Student: The target is the GRASP-type PDZ domain of GRASP65 homolog protein 1 from Saccharomyces cerevisiae: SGLRIVWVDEMQFQLQSFFDYIVGFNDDPVPVVSNQHGFSYPDYRRITSIFNEHCGRTLKVNIWSAKGGTFRDEYISIISKESDDLDDVSLNHDERRPSSGEAHQFQALGFKVQWTPL

The starting design is a 91-residue minibinder: SRRRVRRKARRALALHQAALRSFREEGSYDEARTLGRIRAEIASLNPAERREFFDEFFRLLGRNLKEPGKKGNDAAIGFMTHFIDAVLPLQ

Predicted starting complex, target first:
């Protein structure tokens, strides 16, 4: 699974909507939590913390592209802090099967993602 | 030749835009017809031209998807997710 990019504010992140997936940060997999049925979904609080820990610096983001099934790294400059007051729908999953999650927006960074099976 | 391939990609973009309109107005679109027309556009292309077609088509899709960012576009996101997943196997 990965965080499918479903919107970016502009091309500055060198990411392409719908084709690029975030599969890790600094070579670690996307942080996940398990629901009561054993299915994993993103730990958006931890992800927000990762972004905010890199404020004023760059963050290595591991990307998989559906265009040819290739991996690459992008280095994203973190200019502003993300809010750590996340809405409940994005944080709490009661899914009985693996699923594409609801879209989650990183407002300060200017992109939106969706947890997607690969 | 490059001009021809790019014209075909623009026609594919028009097919996408018609599908999006149908989805917004009716909650669905004729997927088989839309994919069939895209297949027809690429049927005469050699492998290099096909790669160029999809590079251009996906570039146009990215530039013409004007997500405002927050609310009001969940249906458009859902449609685009489905549409791209349906088109990727045609590469």
């Amino acid at each position: 699974s990965g965080l499918r990019i479903v919107w970016v504010d502009e091309m500055q992140f060198q990411l392409q909507s719908f084709f690029d997936y975030i599969v890790g940060f600094n070579d670690d997999p996307v942080p996940v939590v398990s629901n009561q049925h054993g299915f994993s979904y993103p730990d958006y609080r931890r992800i927000t913390s990762i972004f905010n820990e890199h404020c004023g610096r760059t963050l290595k983001v591991n990307i998989w592209s559906a265009k040819g099934g290739t991996f690459r790294d992008e280095y994203i400059s973190i200019i502003s802090k993300e809010s750590d007051d996340l809405d409940d729908v994005s944080l709490n999953h009661d899914e009985r099967r693996p699923s594409s999650g609801e879209a989650h927006q990183f407002q300060a960074l200017g992109f939106k993602v969706q947890w997607t099976p690969l | 030749s490059r001009r021809r391939v790019r014209r075909k990609a623009r026609r594919a973009l028009a097919l996408h835009q018609a599908a999006l309109r149908s989805f917004r107005e009716e909650g669905s679109y004729d997927e088989a017809r839309t994919l069939g027309r895209i297949r027809a556009e690429i049927a005469s292309l050699n492998p290099a031209e096909r790669r160029e077609f999809f590079d251009e088509f996906f570039r146009l899709l990215g530039r013409n998807l004007k997500e405002p960012g927050k609310k009001g576009n969940d249906a458009a996101i859902g449609f685009m997710t489905h549409f791209i997943d349906a088109v990727l196997p045609l590469q």

How does it sit?

Tutor: It rests on its third and fourth helices. Binder F58, L65, M80, I84 and L88 gather around the target's loop residues F18 and F19. Binder I77 lies against target strand residues V6 and K112, while D85 forms a salt bridge with target R4. All structures and outcomes here come from computation, not experiment.

Student: Evaluate F58→M + E67→F: better binder, worse, or equivalent?

Tutor: Far worse, by prediction. In helix 3, F58 lies against target F19 and K67, while E67 has no stable partner. Losing the ring may cost that packing, but the mutant has no reliable pose and the replacements are not separated.

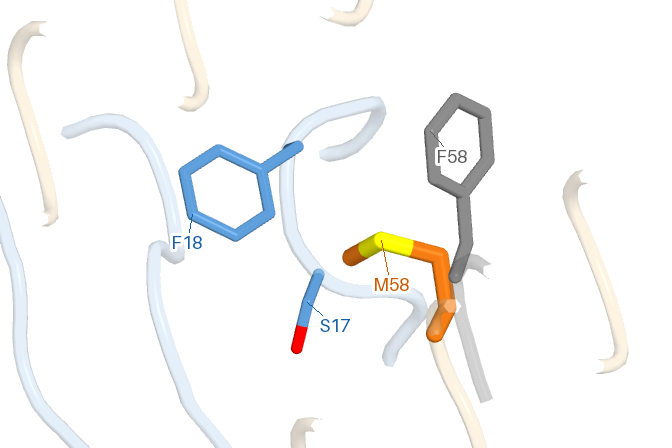
Binder F58→M near target S17 and F18, with the old binder overlaid on the new pose, the old side chain gray, the new orange and target residues blue. Here and below, any dashes link polar atoms that lie close in one sampled model; the text goes by what most predictions agree on, which may be fewer bonds.

Student: Does P68→V + K70→R + I84→T make it bind better?

Tutor: No, predicted binding stays about the same. In helix 3, V68 loses proline's faint touch on target W7, while R70 gains contact with W7 and a backbone hydrogen bond to target K112. In helix 4, T84 keeps isoleucine's contacts with target F18 and F19 and hydrogen-bonds to R4. The pose shifts without net benefit, so the parent sequence stays.

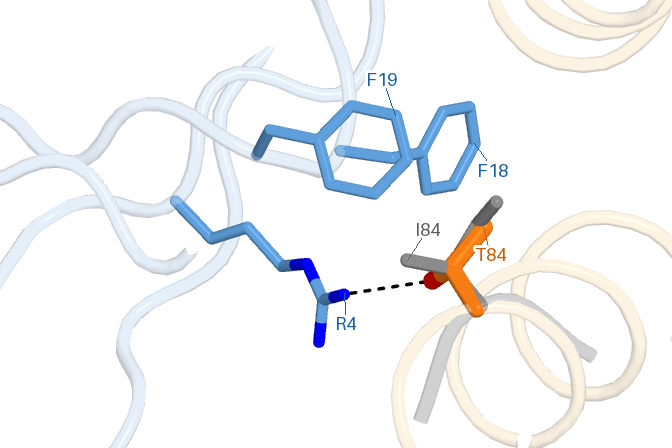
Binder I84→T with target R4, F18 and F19.

Student: Predict the consequence of F58→D + A76→E + T81→A for target engagement.

Tutor: Probably weaker engagement. D58 still meets target F19 and K67, adding a salt bridge to the latter, and the pose shifts. Position 76 stays unengaged. A81 trades threonine's glancing contacts for packing on target F18 and a backbone hydrogen bond to R4. A charge may be a poor substitute for a ring beside F19.

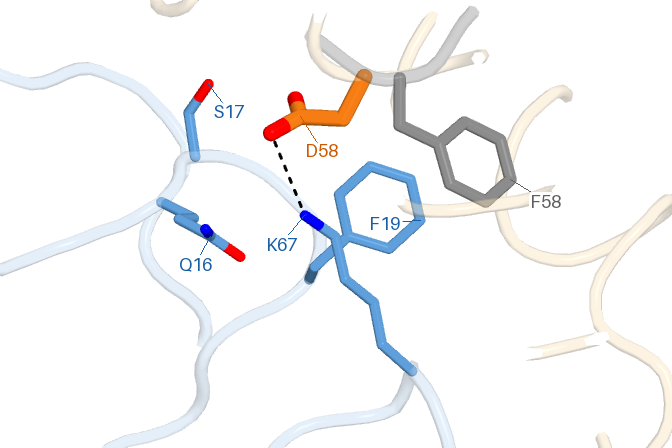
Binder F58→D with target Q16, S17, F19 and K67.

Student: Does the K70→S + T81→I mutant bind less or more avidly than the parent sequence?

Tutor: Far less avidly, as modelled, with no dependable pose. In the parent, K70 has no lasting contact, and T81 grazes target R4, V6, F18 and Q114. Isoleucine may be too bulky there, though it is not tested alone.

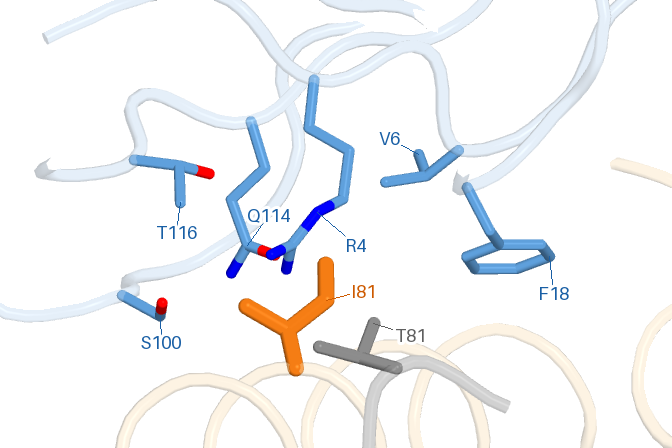
Binder T81→I with target R4, V6, F18 and Q114.

Student: Is binding better after K66→N, or not?

Tutor: Better, yes, in the prediction. The helix 3 lysine has no steady partner, whereas asparagine nestles against target W7 and V8 and hydrogen-bonds to S17 and the V8 backbone. Its short amide, both donor and acceptor, seems suited to these polar groups. The pose shifts, and binder L65 also reaches target F19. This mutant becomes the parent sequence.

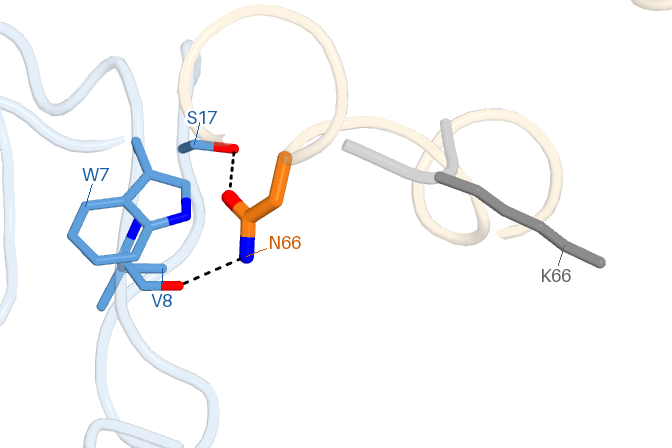
Binder K66→N with target W7, V8 and S17, the old binder overlaid on the new pose.

Student: Is the interaction likely to be reinforced by D74→E + T81→A?

Tutor: Yes, likely reinforced. In helix 4, E74 just brushes target A103, where aspartate has no stable contact. A81 settles against target F18, which threonine only grazes. A small nonpolar side chain may fit more snugly, but either replacement could be responsible. Both join the parent sequence.

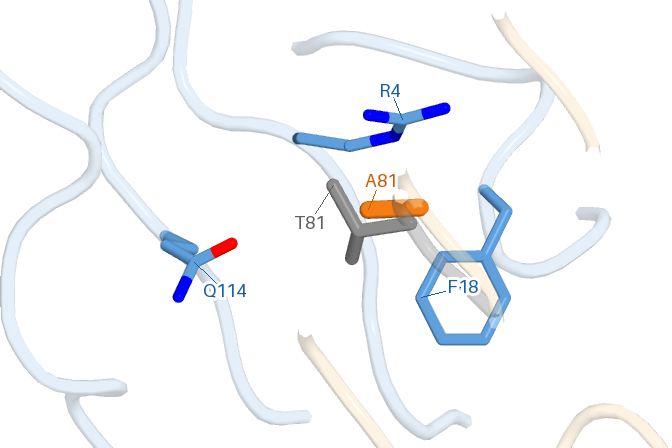
Binder T81→A with target R4, F18 and Q114.

Student: Evaluate F58→W + K70→M + M80→V: better, worse, or equivalent?

Tutor: A far worse predicted binder. All three positions touch the target in the parent: F58 at F19 and K67, K70 now at W7, and M80 at F18. Tryptophan might crowd its site, but without a trustworthy pose the cause stays open.

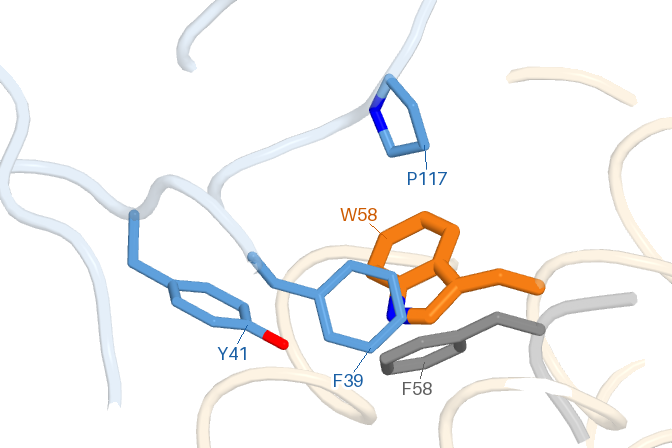
Binder F58→W with target F39, Y41 and P117, the old binder overlaid on the new pose.

Student: Does I84→L improve binding?

Tutor: No, it is predicted to bind far worse. I84 rests on target F19, and with leucine no convincing pose emerges. The two are equal in size and similarly hydrophobic, so shape probably matters: isoleucine branches nearer the backbone.

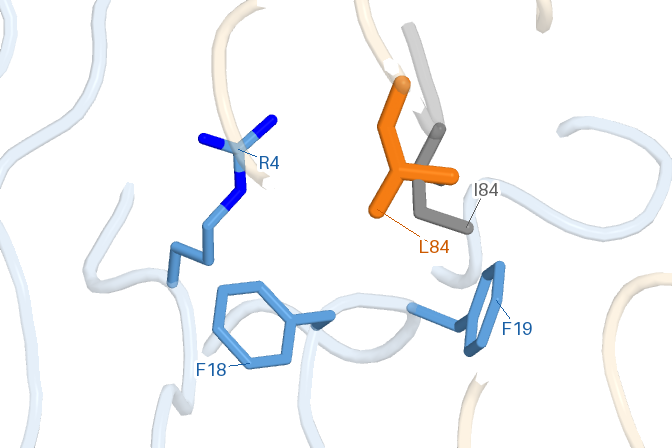
Binder I84→L with target R4, F18 and F19.

Student: What would K70→F + I77→M + I84→V do to engagement?

Tutor: Probably weaken it greatly. In the parent, K70 meets target W7, I77 meets V6 and F18, and I84 meets F19. The mutant cannot be placed reliably, suggesting that hydrophobicity alone is not enough, though no single replacement can be blamed.

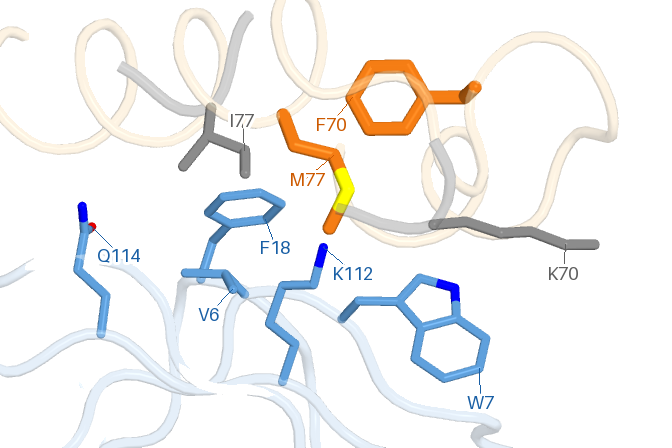
Binder I77→M and K70→F with target V6, W7, F18 and K112.

Student: Would A81→D bind less or more avidly than the parent sequence?

Tutor: Far less avidly, by computation, and its pose is uncertain. Alanine's methyl group sits against target F18. Aspartate would put a larger, charged group against that ring, probably at a cost in both space and lost hydration.

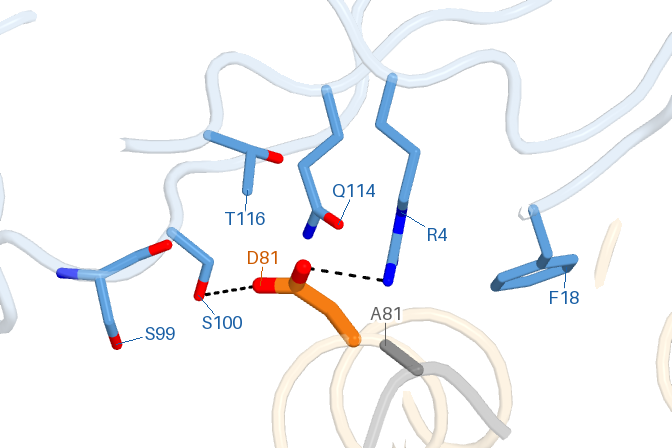
Binder A81→D with target R4, F18, Q114 and T116.

Student: Is binding better after S22→E + M80→A, or not?

Tutor: It is expected to be far worse. S22 in helix 1 has no regular target contact, while M80 leans on target F18. The mutant has no credible pose, and these contacts do not establish why.

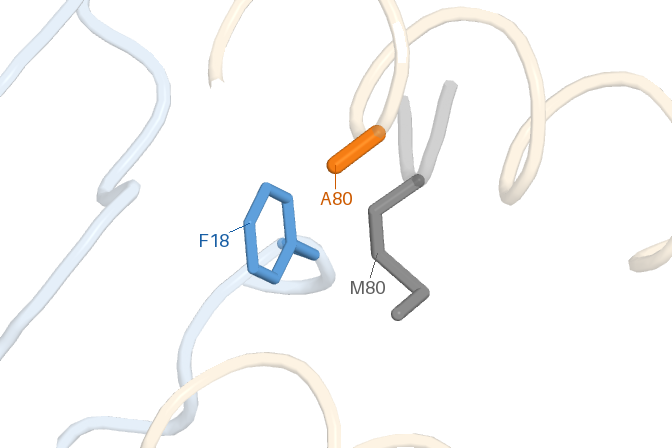
Binder M80→A with target F18.

Student: Is E74→L + I77→Q + M80→V likely to reinforce the interaction?

Tutor: No, it is likely to undermine it severely, leaving no clear pose. The parent's E74 only skims target A103, but I77 covers V6 and F18, and M80 also meets F18. Polar glutamine may suit that nonpolar patch poorly, although the other replacements could contribute.

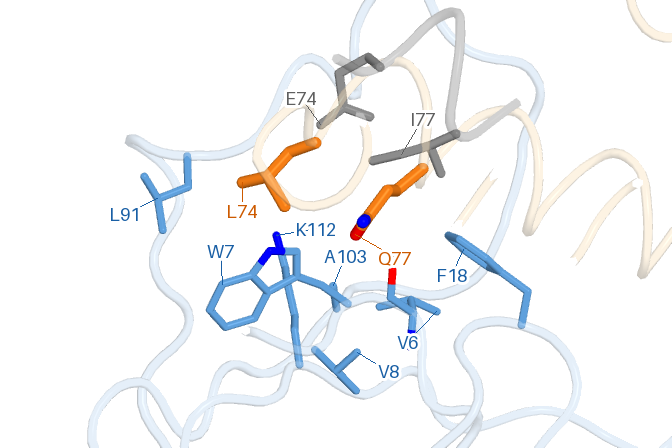
Binder I77→Q and E74→L with target V6, F18, A103 and K112.

Student: Evaluate G69→W + Q91→D: better, worse, or equivalent?

Tutor: About equivalent, as predicted. G69 in helix 3 makes a backbone hydrogen bond to target K112, and terminal Q91 bonds to the backbone of target K67. Both bonds go, as does the packing of binder N66 and K70 on target W7. Binder E67 and K71 pick up contacts with W7, and K71 with K112, which may compensate. The parent sequence stays.

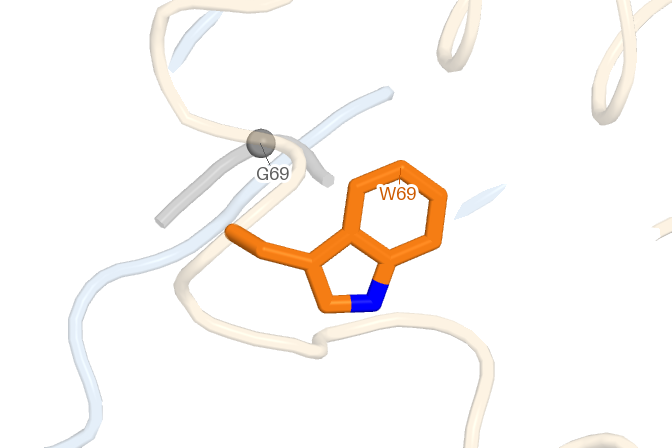
Binder G69→W, the old binder overlaid on the new pose, with no target residue near enough to draw.

Student: Does M80→A + I84→L make it bind better?

Tutor: No, modelled binding is far worse. M80 and I84 cover target F18 and F19 respectively, and the mutant finds no secure pose. I84→L does similar harm alone, so it may be explanation enough.

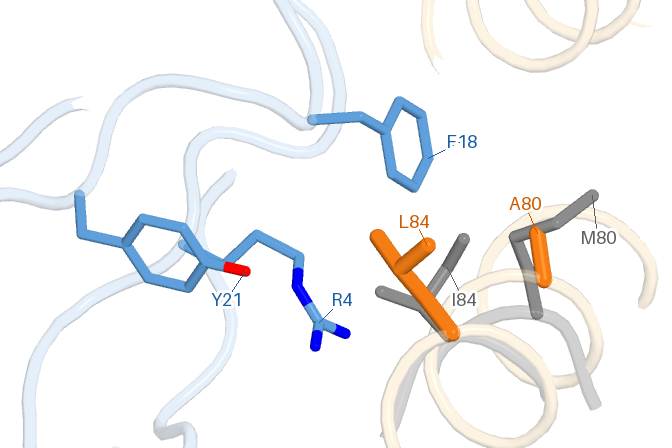
Binder I84→L and M80→A with target R4, F18 and Y21, the old binder overlaid on the new pose.

Student: Predict the consequence of P68→I + M80→A + L88→V.

Tutor: Probably stronger engagement. Position 68 has no steady contact before or after. A80 still touches target F18, and V88 keeps target F19 while losing A66. Binder K70 gains a backbone hydrogen bond to target K112. Removing proline might let helix 3 adjust, but no replacement is isolated. Alanine at 80 is evidently acceptable in this company, and all three are kept.

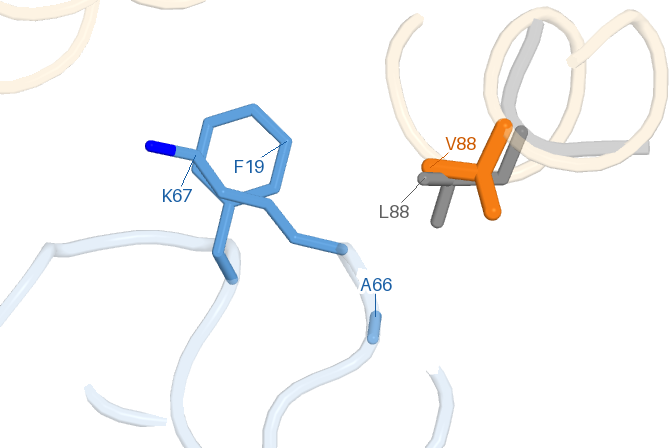
Binder L88→V with target F19, A66 and K67.

Student: Which design ranks highest overall?

Tutor: The one carrying K66→N + P68→I + D74→E + M80→A + T81→A + L88→V, with a confidently modelled interface and far better predicted binding than the start: SRRRVRRKARRALALHQAALRSFREEGSYDEARTLGRIRAEIASLNPAERREFFDEFFRLLGRNLNEIGKKGNEAAIGFAAHFIDAVVPLQ

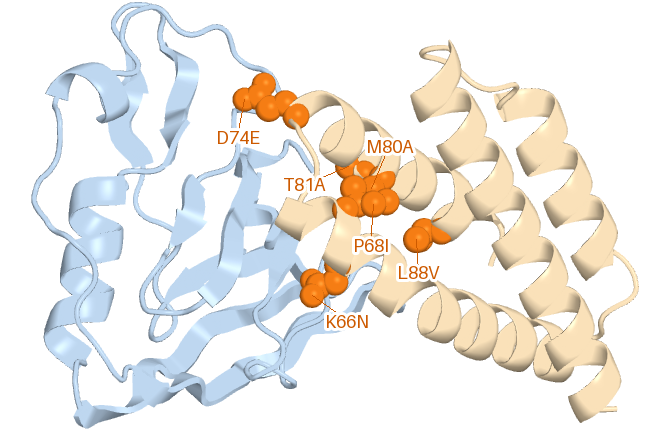
The final complex, with the target pale blue, the binder pale orange and side chains that differ from the start as orange spheres.

Student: What does this target want from a binder?

Tutor: The predictions favor a closely fitted nonpolar surface around target F18 and F19: aromatic F58, aliphatic L65, I77, I84 and V88, and small A81, with alanine acceptable at 80 in some combinations.

Around that core they favor a short amide at binder 66, bonding to target S17 and the V8 backbone, the only gain traced to a single replacement. Binder G69 and K70 make backbone hydrogen bonds to target K112, K70 lies against target W7, D85 pairs with target R4, and Q91 reaches the backbone of target K67.

They argue most directly against leucine at binder 84 and aspartate at 81. Replacing F58 or I77, or placing valine at 80 or isoleucine at 81, also looks risky, though that evidence comes only from combined replacements.